# Reading an antibody interface, edit by edit

Our target is the small subunit of bacterial exodeoxyribonuclease 7. The site we are looking at is a largely helical surface, mixing hydrophobic and acidic side chains, with a short connecting loop.

Here is the target: MTTETPVEEMSFETAMQELERVVDQLERGDVALDASISLYERGAALKKRCEDELKRAEEKVAAITLDANGQPTGTQPLDAG

And here is our starting antibody Fv: VH: QVQLVQSGAEVKKPGASVKVSCKAFGYTFTYYVIHWVRQAPGQGLEWVGWIIPMFDISRYAQKFQGRVTMTRDTSISTAYMELSRLRSDDTAVYYCARGAGGYMRVFASWGQGTMVTVSS VL: DIQMTQSPSSVSASVGDRVTIACQASQYISNSLNWYQQRPGKAPQLLIYKASTLHSGVPSRFSGSGSGTDFTLTINSLQPEDFATYYCQQAYSSPVTFGGGTKLEIK

Backbone model:
Amino acid sequence: MTTETPVEEMSFETAMQELERVVDQLERGDVALDASISLYERGAALKKRCEDELKRAEEKVAAITLDANGQPTGTQPLDAG
Amino acid sequence: QVQLVQSGAEVKKPGASVKVSCKAFGYTFTYYVIHWVRQAPGQGLEWVGWIIPMFDISRYAQKFQGRVTMTRDTSISTAYMELSRLRSDDTAVYYCARGAGGYMRVFASWGQGTMVTVSS
Amino acid sequence: DIQMTQSPSSVSASVGDRVTIACQASQYISNSLNWYQQRPGKAPQLLIYKASTLHSGVPSRFSGSGSGTDFTLTINSLQPEDFATYYCQQAYSSPVTFGGGTKLEIK
């Protein structure tokens, strides 16, 4: 919380925004080689975070629509949102 | 030494697709952007798009949006460009090129080119 | 998109001559301009980047200058291997764009 949000704590939206910023920086190419390598490693971590958050969201939707016996449940919180 | 080796020449009919490969040697493939640039016979250079191999993220020039797909296989250090719904004015030499250190819009290394001829 | 205009489109010169090639951007590009040499039947090769920095292995008879919108490639004391087509390319914004080329011919 102090100076930098760790990638592992980012929301999906924040991680996506940071990934787009990394992509733009790499494509511009206004960084030294060492900085570009760090930027690639950060981008890889951000991409993985985005994928993990998307997968978690997909699993959450599946769980909400089924009960323990594979039956649809009544009111579904995700549909209200 | 950095080297980009492209697949061989292709002859296609209008409406077909072509997939050109670009194999990288002598550097860490995933740490560099790969650009694709084409040149019609007797004409200048035209940028097609780029791919960031580490992320599998690509962006294309507007005129190719919807017809070009750029992919890669990091296990064999190879980038690909596929162009669909070919037209006669797609006849060109297609080059892959790599950025230079931290200057990804500076094309320091080029493949030898792949001639794609589209004729009816 | 940033348009790049090269002049002249062709130039005839002799071995030993000094040649200049101009490149003009349609808007401000700082020093984000590159020069490439293309010999017939070959891929382009980087000569100069960031307007004036020689790429590794490029002979010192090549030099670049300019910033903003107006740029020049200079070849001092032409050699037989310098007869080729030269392209400028802006690296300031996406999409990157190339000049139309300048063909340098013997005589």

Numbering is sequential along each chain. Every structure and binding effect we discuss comes from computation, not measurement.

## 1. Heavy-chain Y32F

We begin with heavy-chain Y32, which grazes target L33 and Y40. Should Y32F be adopted, the target is predicted to be held about as tightly. Phenylalanine still grazes Y40, so the hydroxyl probably matters little. We keep the starting design.

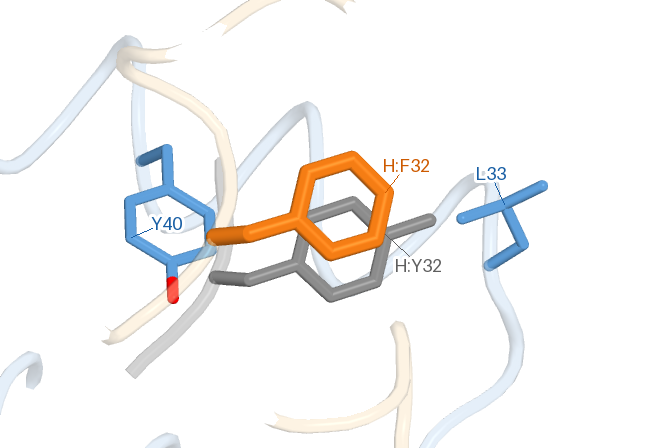
Heavy-chain Y32F, with the old side chain gray, the new one orange, and target L33 and Y40 blue. Dashes in these pictures mark polar contacts in a single prediction; the text follows the consensus of the predictions, so the two can differ.

## 2. Heavy-chain M104F

Heavy-chain M104 rests against target L26 and E27. With M104F, we get a far better predicted binder, and we carry the edit forward. Phenylalanine meets the same residues, while heavy-chain W50 gains a hydrogen bond and R59 a salt bridge, both to target E27. The rigid ring may fill this spot better and settle its neighbors.

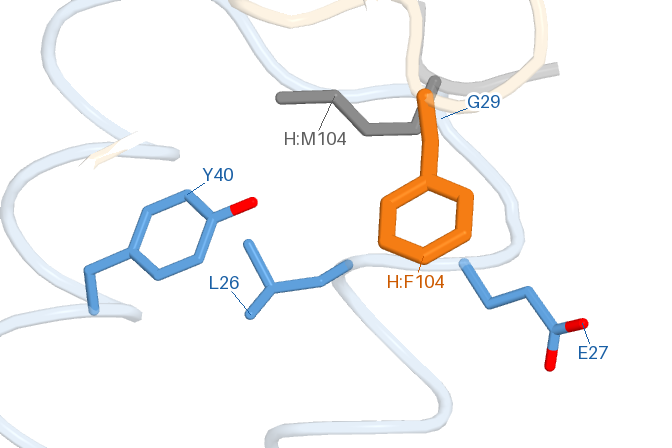
Heavy-chain M104F with target L26, E27, G29 and Y40.

## 3. Heavy-chain I52Y and Y103T

Heavy-chain I52 sits against target V23 and Y40, while heavy-chain Y103 brushes target G29. Together, I52Y and Y103T greatly weaken predicted binding. No reliable pose emerges. Tyrosine may be too bulky at 52, but we cannot separate the edits.

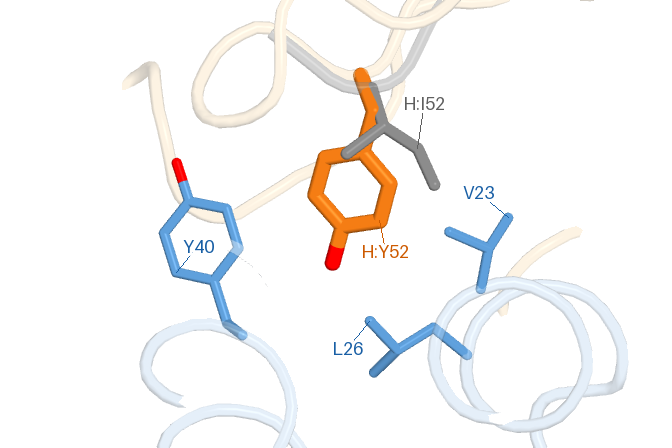
Heavy-chain I52Y with target V23, L26 and Y40.

## 4. Heavy-chain Y31M and F104Y

Heavy-chain Y31 covers target I37, Y40 and E41, hydrogen-bonding to E41. Heavy-chain F104 meets target L26 and E27. Modeling suggests that Y31M with F104Y, versus the best design so far, loosens binding sharply. The bound geometry is uncertain, so losing one aromatic ring and adding a hydroxyl to another are both suspects.

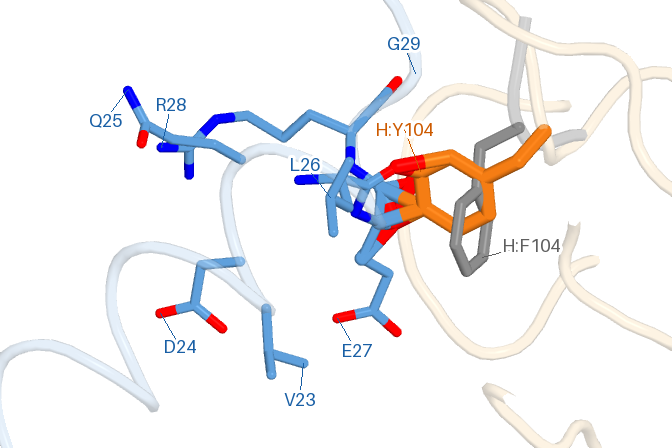
Heavy-chain F104Y with target V23 through G29.

## 5. Light-chain S94F

Light-chain S94 hydrogen-bonds to target E27. For S94F, the prediction is a large loss of affinity. Phenylalanine touches E27 but cannot supply that bond, and heavy-chain R105 loses its salt bridge to E27 while picking up contacts with target R28. The ring likely disrupts the polar network around the glutamate.

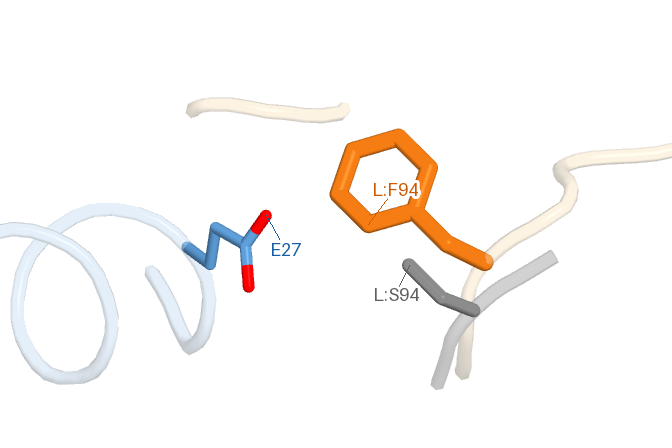
Light-chain S94F with target E27.

## 6. Heavy-chain M54L and G102P

Heavy-chain M54 contacts target Y40 and A44, and heavy-chain G102 skims the target's loop, L33 and S36. Should we adopt M54L and G102P, the target is expected to be held far more weakly. Leucine keeps methionine's partners, while proline presses on L33. That hints at a poor fit for proline, which restricts the backbone and lacks an amide hydrogen, although this variant does not isolate it.

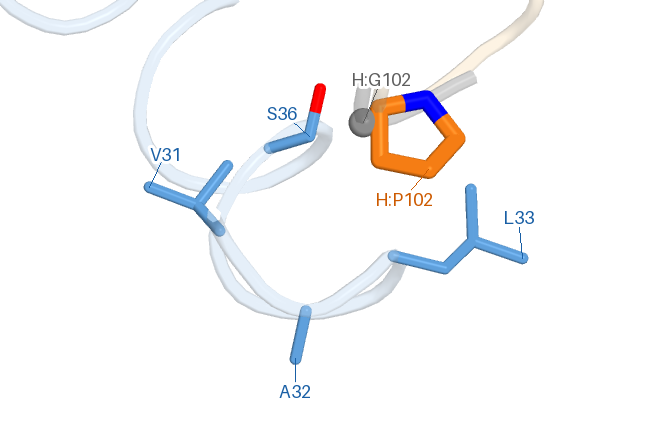
Heavy-chain G102P with target V31, A32, L33 and S36.

## 7. Heavy-chain F104L

We return to heavy-chain F104, against target L26 and E27. F104L gives a far worse predicted binder. There is no dependable pose to inspect, but with methionine and leucine both trailing phenylalanine, hydrophobicity alone seems insufficient. The broad, flat ring probably matters.

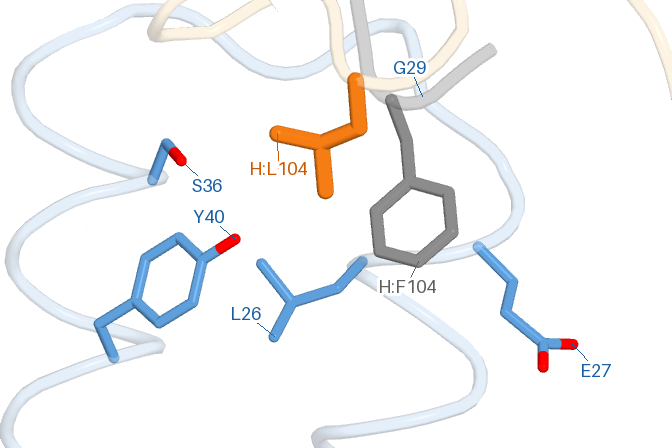
Heavy-chain F104L with target L26, E27, G29, S36 and Y40.

## 8. Heavy-chain W50H and M54Y

Heavy-chain W50 lies against target V23 and hydrogen-bonds to E27; heavy-chain M54 meets target Y40 and A44. Putting W50H and M54Y into the binder greatly weakens computed binding. The complex is too uncertain to interpret. Histidine might cover too little surface, or tyrosine might crowd the helix.

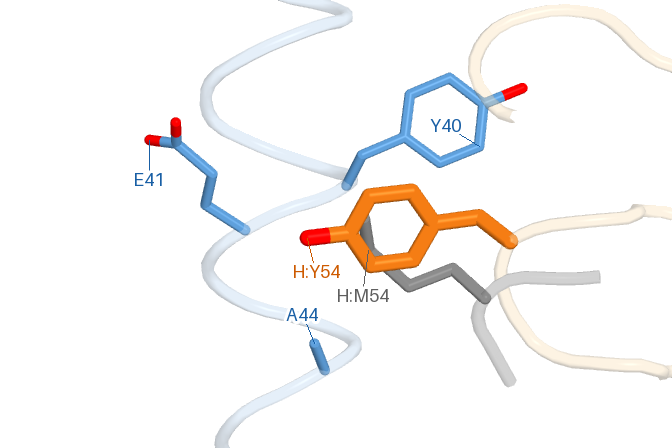
Heavy-chain M54Y with target Y40, E41 and A44.

## 9. Heavy-chain Y31R

Heavy-chain Y31 spans target I37, Y40 and the acidic E41. Modeling suggests that Y31R, versus the best design so far, loosens binding greatly. No trustworthy pose results. Arginine could in principle pair with E41, but charge apparently cannot replace tyrosine's packing and hydrogen bond.

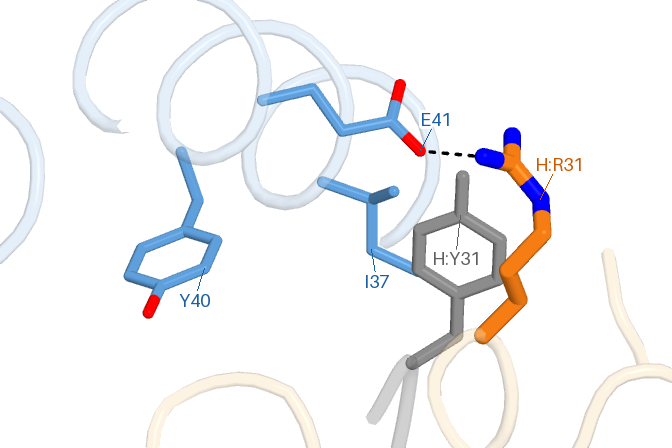
Heavy-chain Y31R with target I37, Y40 and E41.

## 10. Heavy-chain Y31R and M54L

Heavy-chain Y31 and M54 share a partner in target Y40. For Y31R plus M54L, the predicted outcome is a large loss of affinity. Again the pose is unresolved. Y31R alone was enough for such a loss, and leucine does not rescue it.

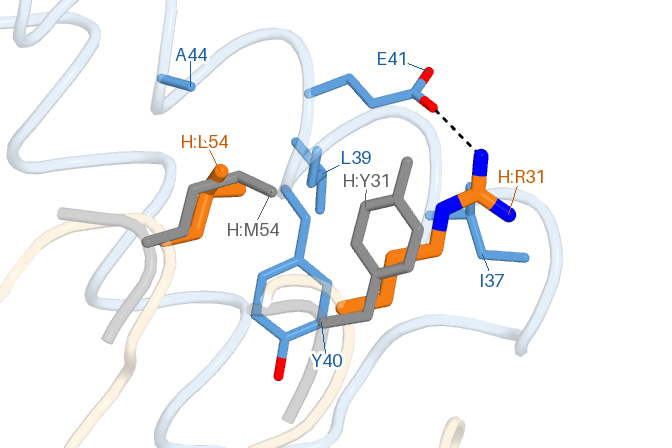
Heavy-chain Y31R and M54L with target I37, Y40, E41 and A44.

## 11. Heavy-chain M54L and Y103K

Heavy-chain M54 leans on target Y40 and A44, while heavy-chain Y103 just reaches target G29. Should M54L and Y103K be adopted, the predicted grip is about the same. Leucine preserves the packing and lysine only brushes target G29 and D30, though light-chain S94 loses its bond to E27. We keep neither edit, but leucine's apparent tolerance strengthens our suspicion of proline in variant 6.

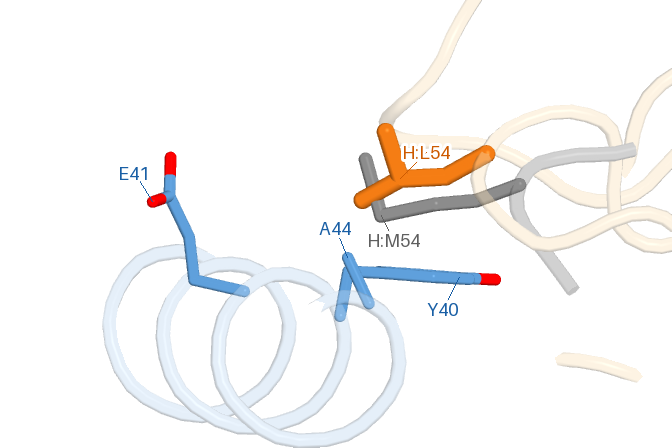
Heavy-chain M54L with target Y40, E41 and A44.

## 12. Heavy-chain R105M

Heavy-chain R105 forms a salt bridge with target E27 and hydrogen-bonds to its backbone. R105M makes a worse predicted binder. Methionine still touches E27 but offers neither polar interaction, which likely explains the decline. Heavy-chain Y31 also loses its packing against target I37.

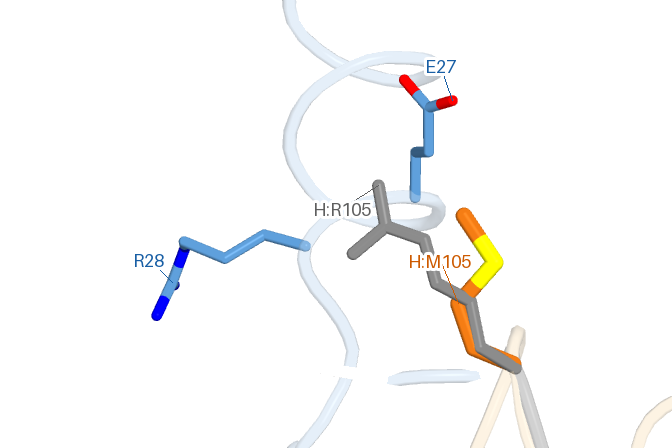
Heavy-chain R105M with target E27 and R28.

## 13. Heavy-chain G102L

Heavy-chain G102 lightly touches target G29, D30, V31, L33 and S36. G102L greatly weakens predicted binding. Leucine does settle against target A32 and L33, so added packing is no guarantee. Taken with proline, this suggests the position needs glycine's small size or backbone freedom.

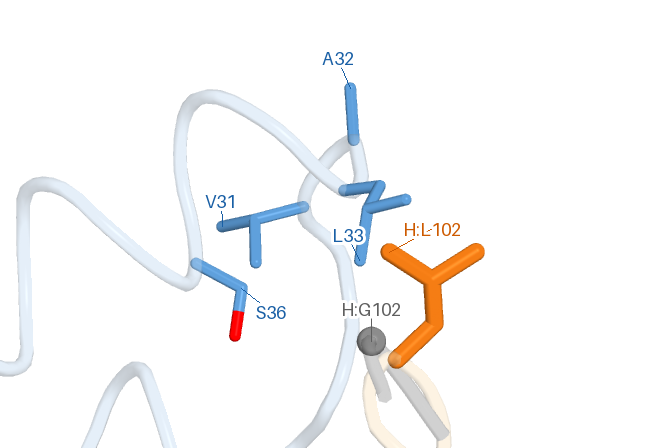
Heavy-chain G102L with target V31, A32, L33 and S36.

## 14. Heavy-chain Y32H and light-chain S32Y

Heavy-chain Y32 grazes target L33 and Y40; light-chain S32 has no lasting target contact. The modeled complex suggests that Y32H with S32Y, versus the best design so far, tightens binding. We carry both forward. Histidine only brushes Y40, whereas the new tyrosine lies against target D30 and hydrogen-bonds to it. That reach to the loop is a plausible explanation, but neither edit is tested alone.

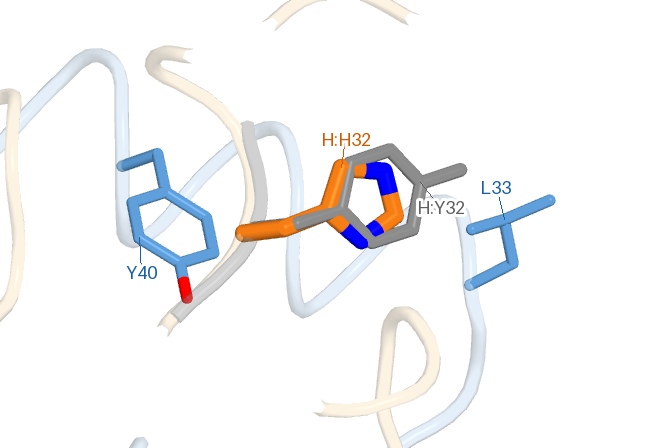
Heavy-chain Y32H with target L33 and Y40.

## 15. Heavy-chain V33A and G101Q

At this stage heavy-chain V33 scarcely meets target Y40, and heavy-chain G101 skims target L33 and S36. V33A with G101Q gives a better predicted binder, and we keep both. Alanine's backbone hydrogen-bonds to Y40. Glutamine nestles against L33 and S36 and hydrogen-bonds to S36, as does the backbone of heavy-chain G102. Alanine may allow a closer approach while glutamine fills a gap; their shares are unknown.

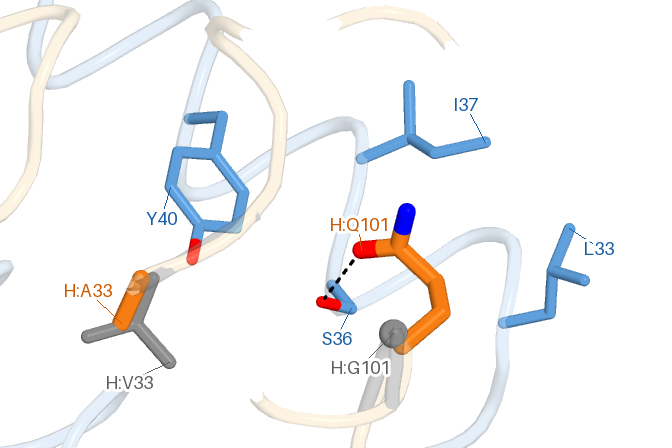
Heavy-chain G101Q and V33A with target L33, S36, I37 and Y40.

## 16. Heavy-chain F104R and R105Y

Heavy-chain F104 covers target L26 and E27, and heavy-chain R105 pairs with E27's charge. Should we adopt F104R and R105Y, the target is predicted to be held far more weakly. We have no credible pose, but the aromatic and basic roles apparently cannot trade places.

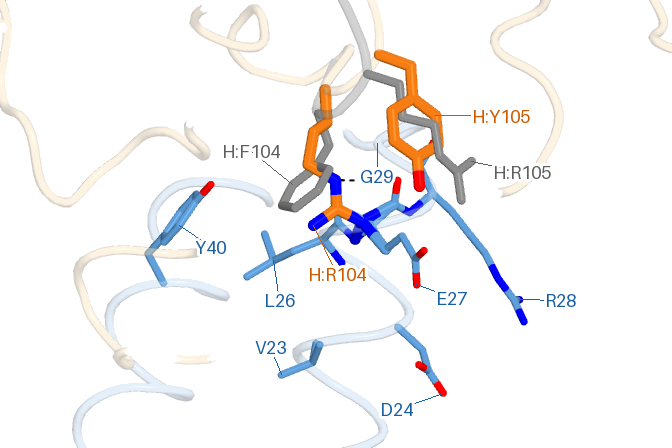
Heavy-chain F104R and R105Y with target residues including L26, E27 and R28.

## 17. Heavy-chain D56E and I57M

Heavy-chain D56 just reaches target K47, and heavy-chain I57 rests on target L19. D56E with I57M brings essentially no change in predicted binding. Glutamate stays peripheral, and methionine contacts target V23, which heavy-chain I52 gives up. Heavy-chain F55 loses target V22 and L26 but gains K47, while heavy-chain M54 gains target E41. These exchanges may cancel out, and we keep neither edit.

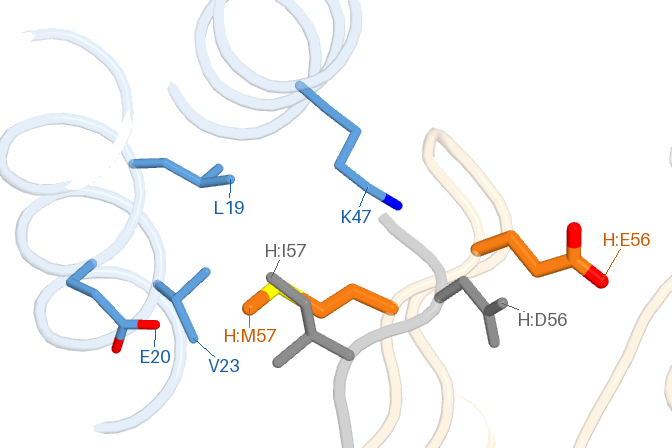
Heavy-chain I57M and D56E with target L19, E20, V23 and K47.

## What this target wants

The best design overall is variant 15, carrying heavy-chain Y32H, V33A, G101Q and M104F with light-chain S32Y. It is predicted to bind far better than the start.

Here is its sequence: VH: QVQLVQSGAEVKKPGASVKVSCKAFGYTFTYHAIHWVRQAPGQGLEWVGWIIPMFDISRYAQKFQGRVTMTRDTSISTAYMELSRLRSDDTAVYYCARGAQGYFRVFASWGQGTMVTVSS VL: DIQMTQSPSSVSASVGDRVTIACQASQYISNYLNWYQQRPGKAPQLLIYKASTLHSGVPSRFSGSGSGTDFTLTINSLQPEDFATYYCQQAYSSPVTFGGGTKLEIK

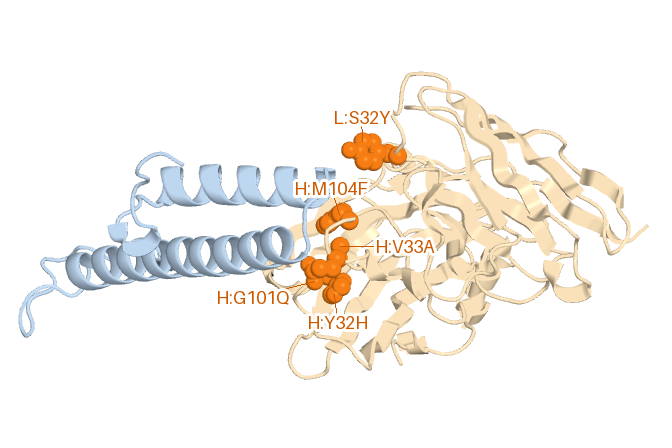
The final complex, with the target pale blue, the binder pale orange, and side chains differing from the start as orange spheres.

On the helices, the predictions favor aromatic packing: heavy-chain F104 on target L26 and E27, and heavy-chain Y31 across target I37, Y40 and E41. Heavy-chain W50, I52, M54 and F55 extend that hydrophobic cover, although F55 is never varied.

Around target E27, they favor positive charge from heavy-chain R105 and R59, with hydrogen bonds from heavy-chain W50 and light-chain S94. Near the loop, they favor glycine at heavy-chain 102, light-chain Y32 reaching target D30, and heavy-chain Q101 reaching target S36, those last two each judged only alongside a partner edit.

Heavy-chain 32, 56, 57 and 103 seem more forgiving. What the predictions tell us to avoid is bulk at heavy-chain 102 or light-chain 94, losing the charge at heavy-chain 105, and giving up the aromatic rings at heavy-chain 31 and 104.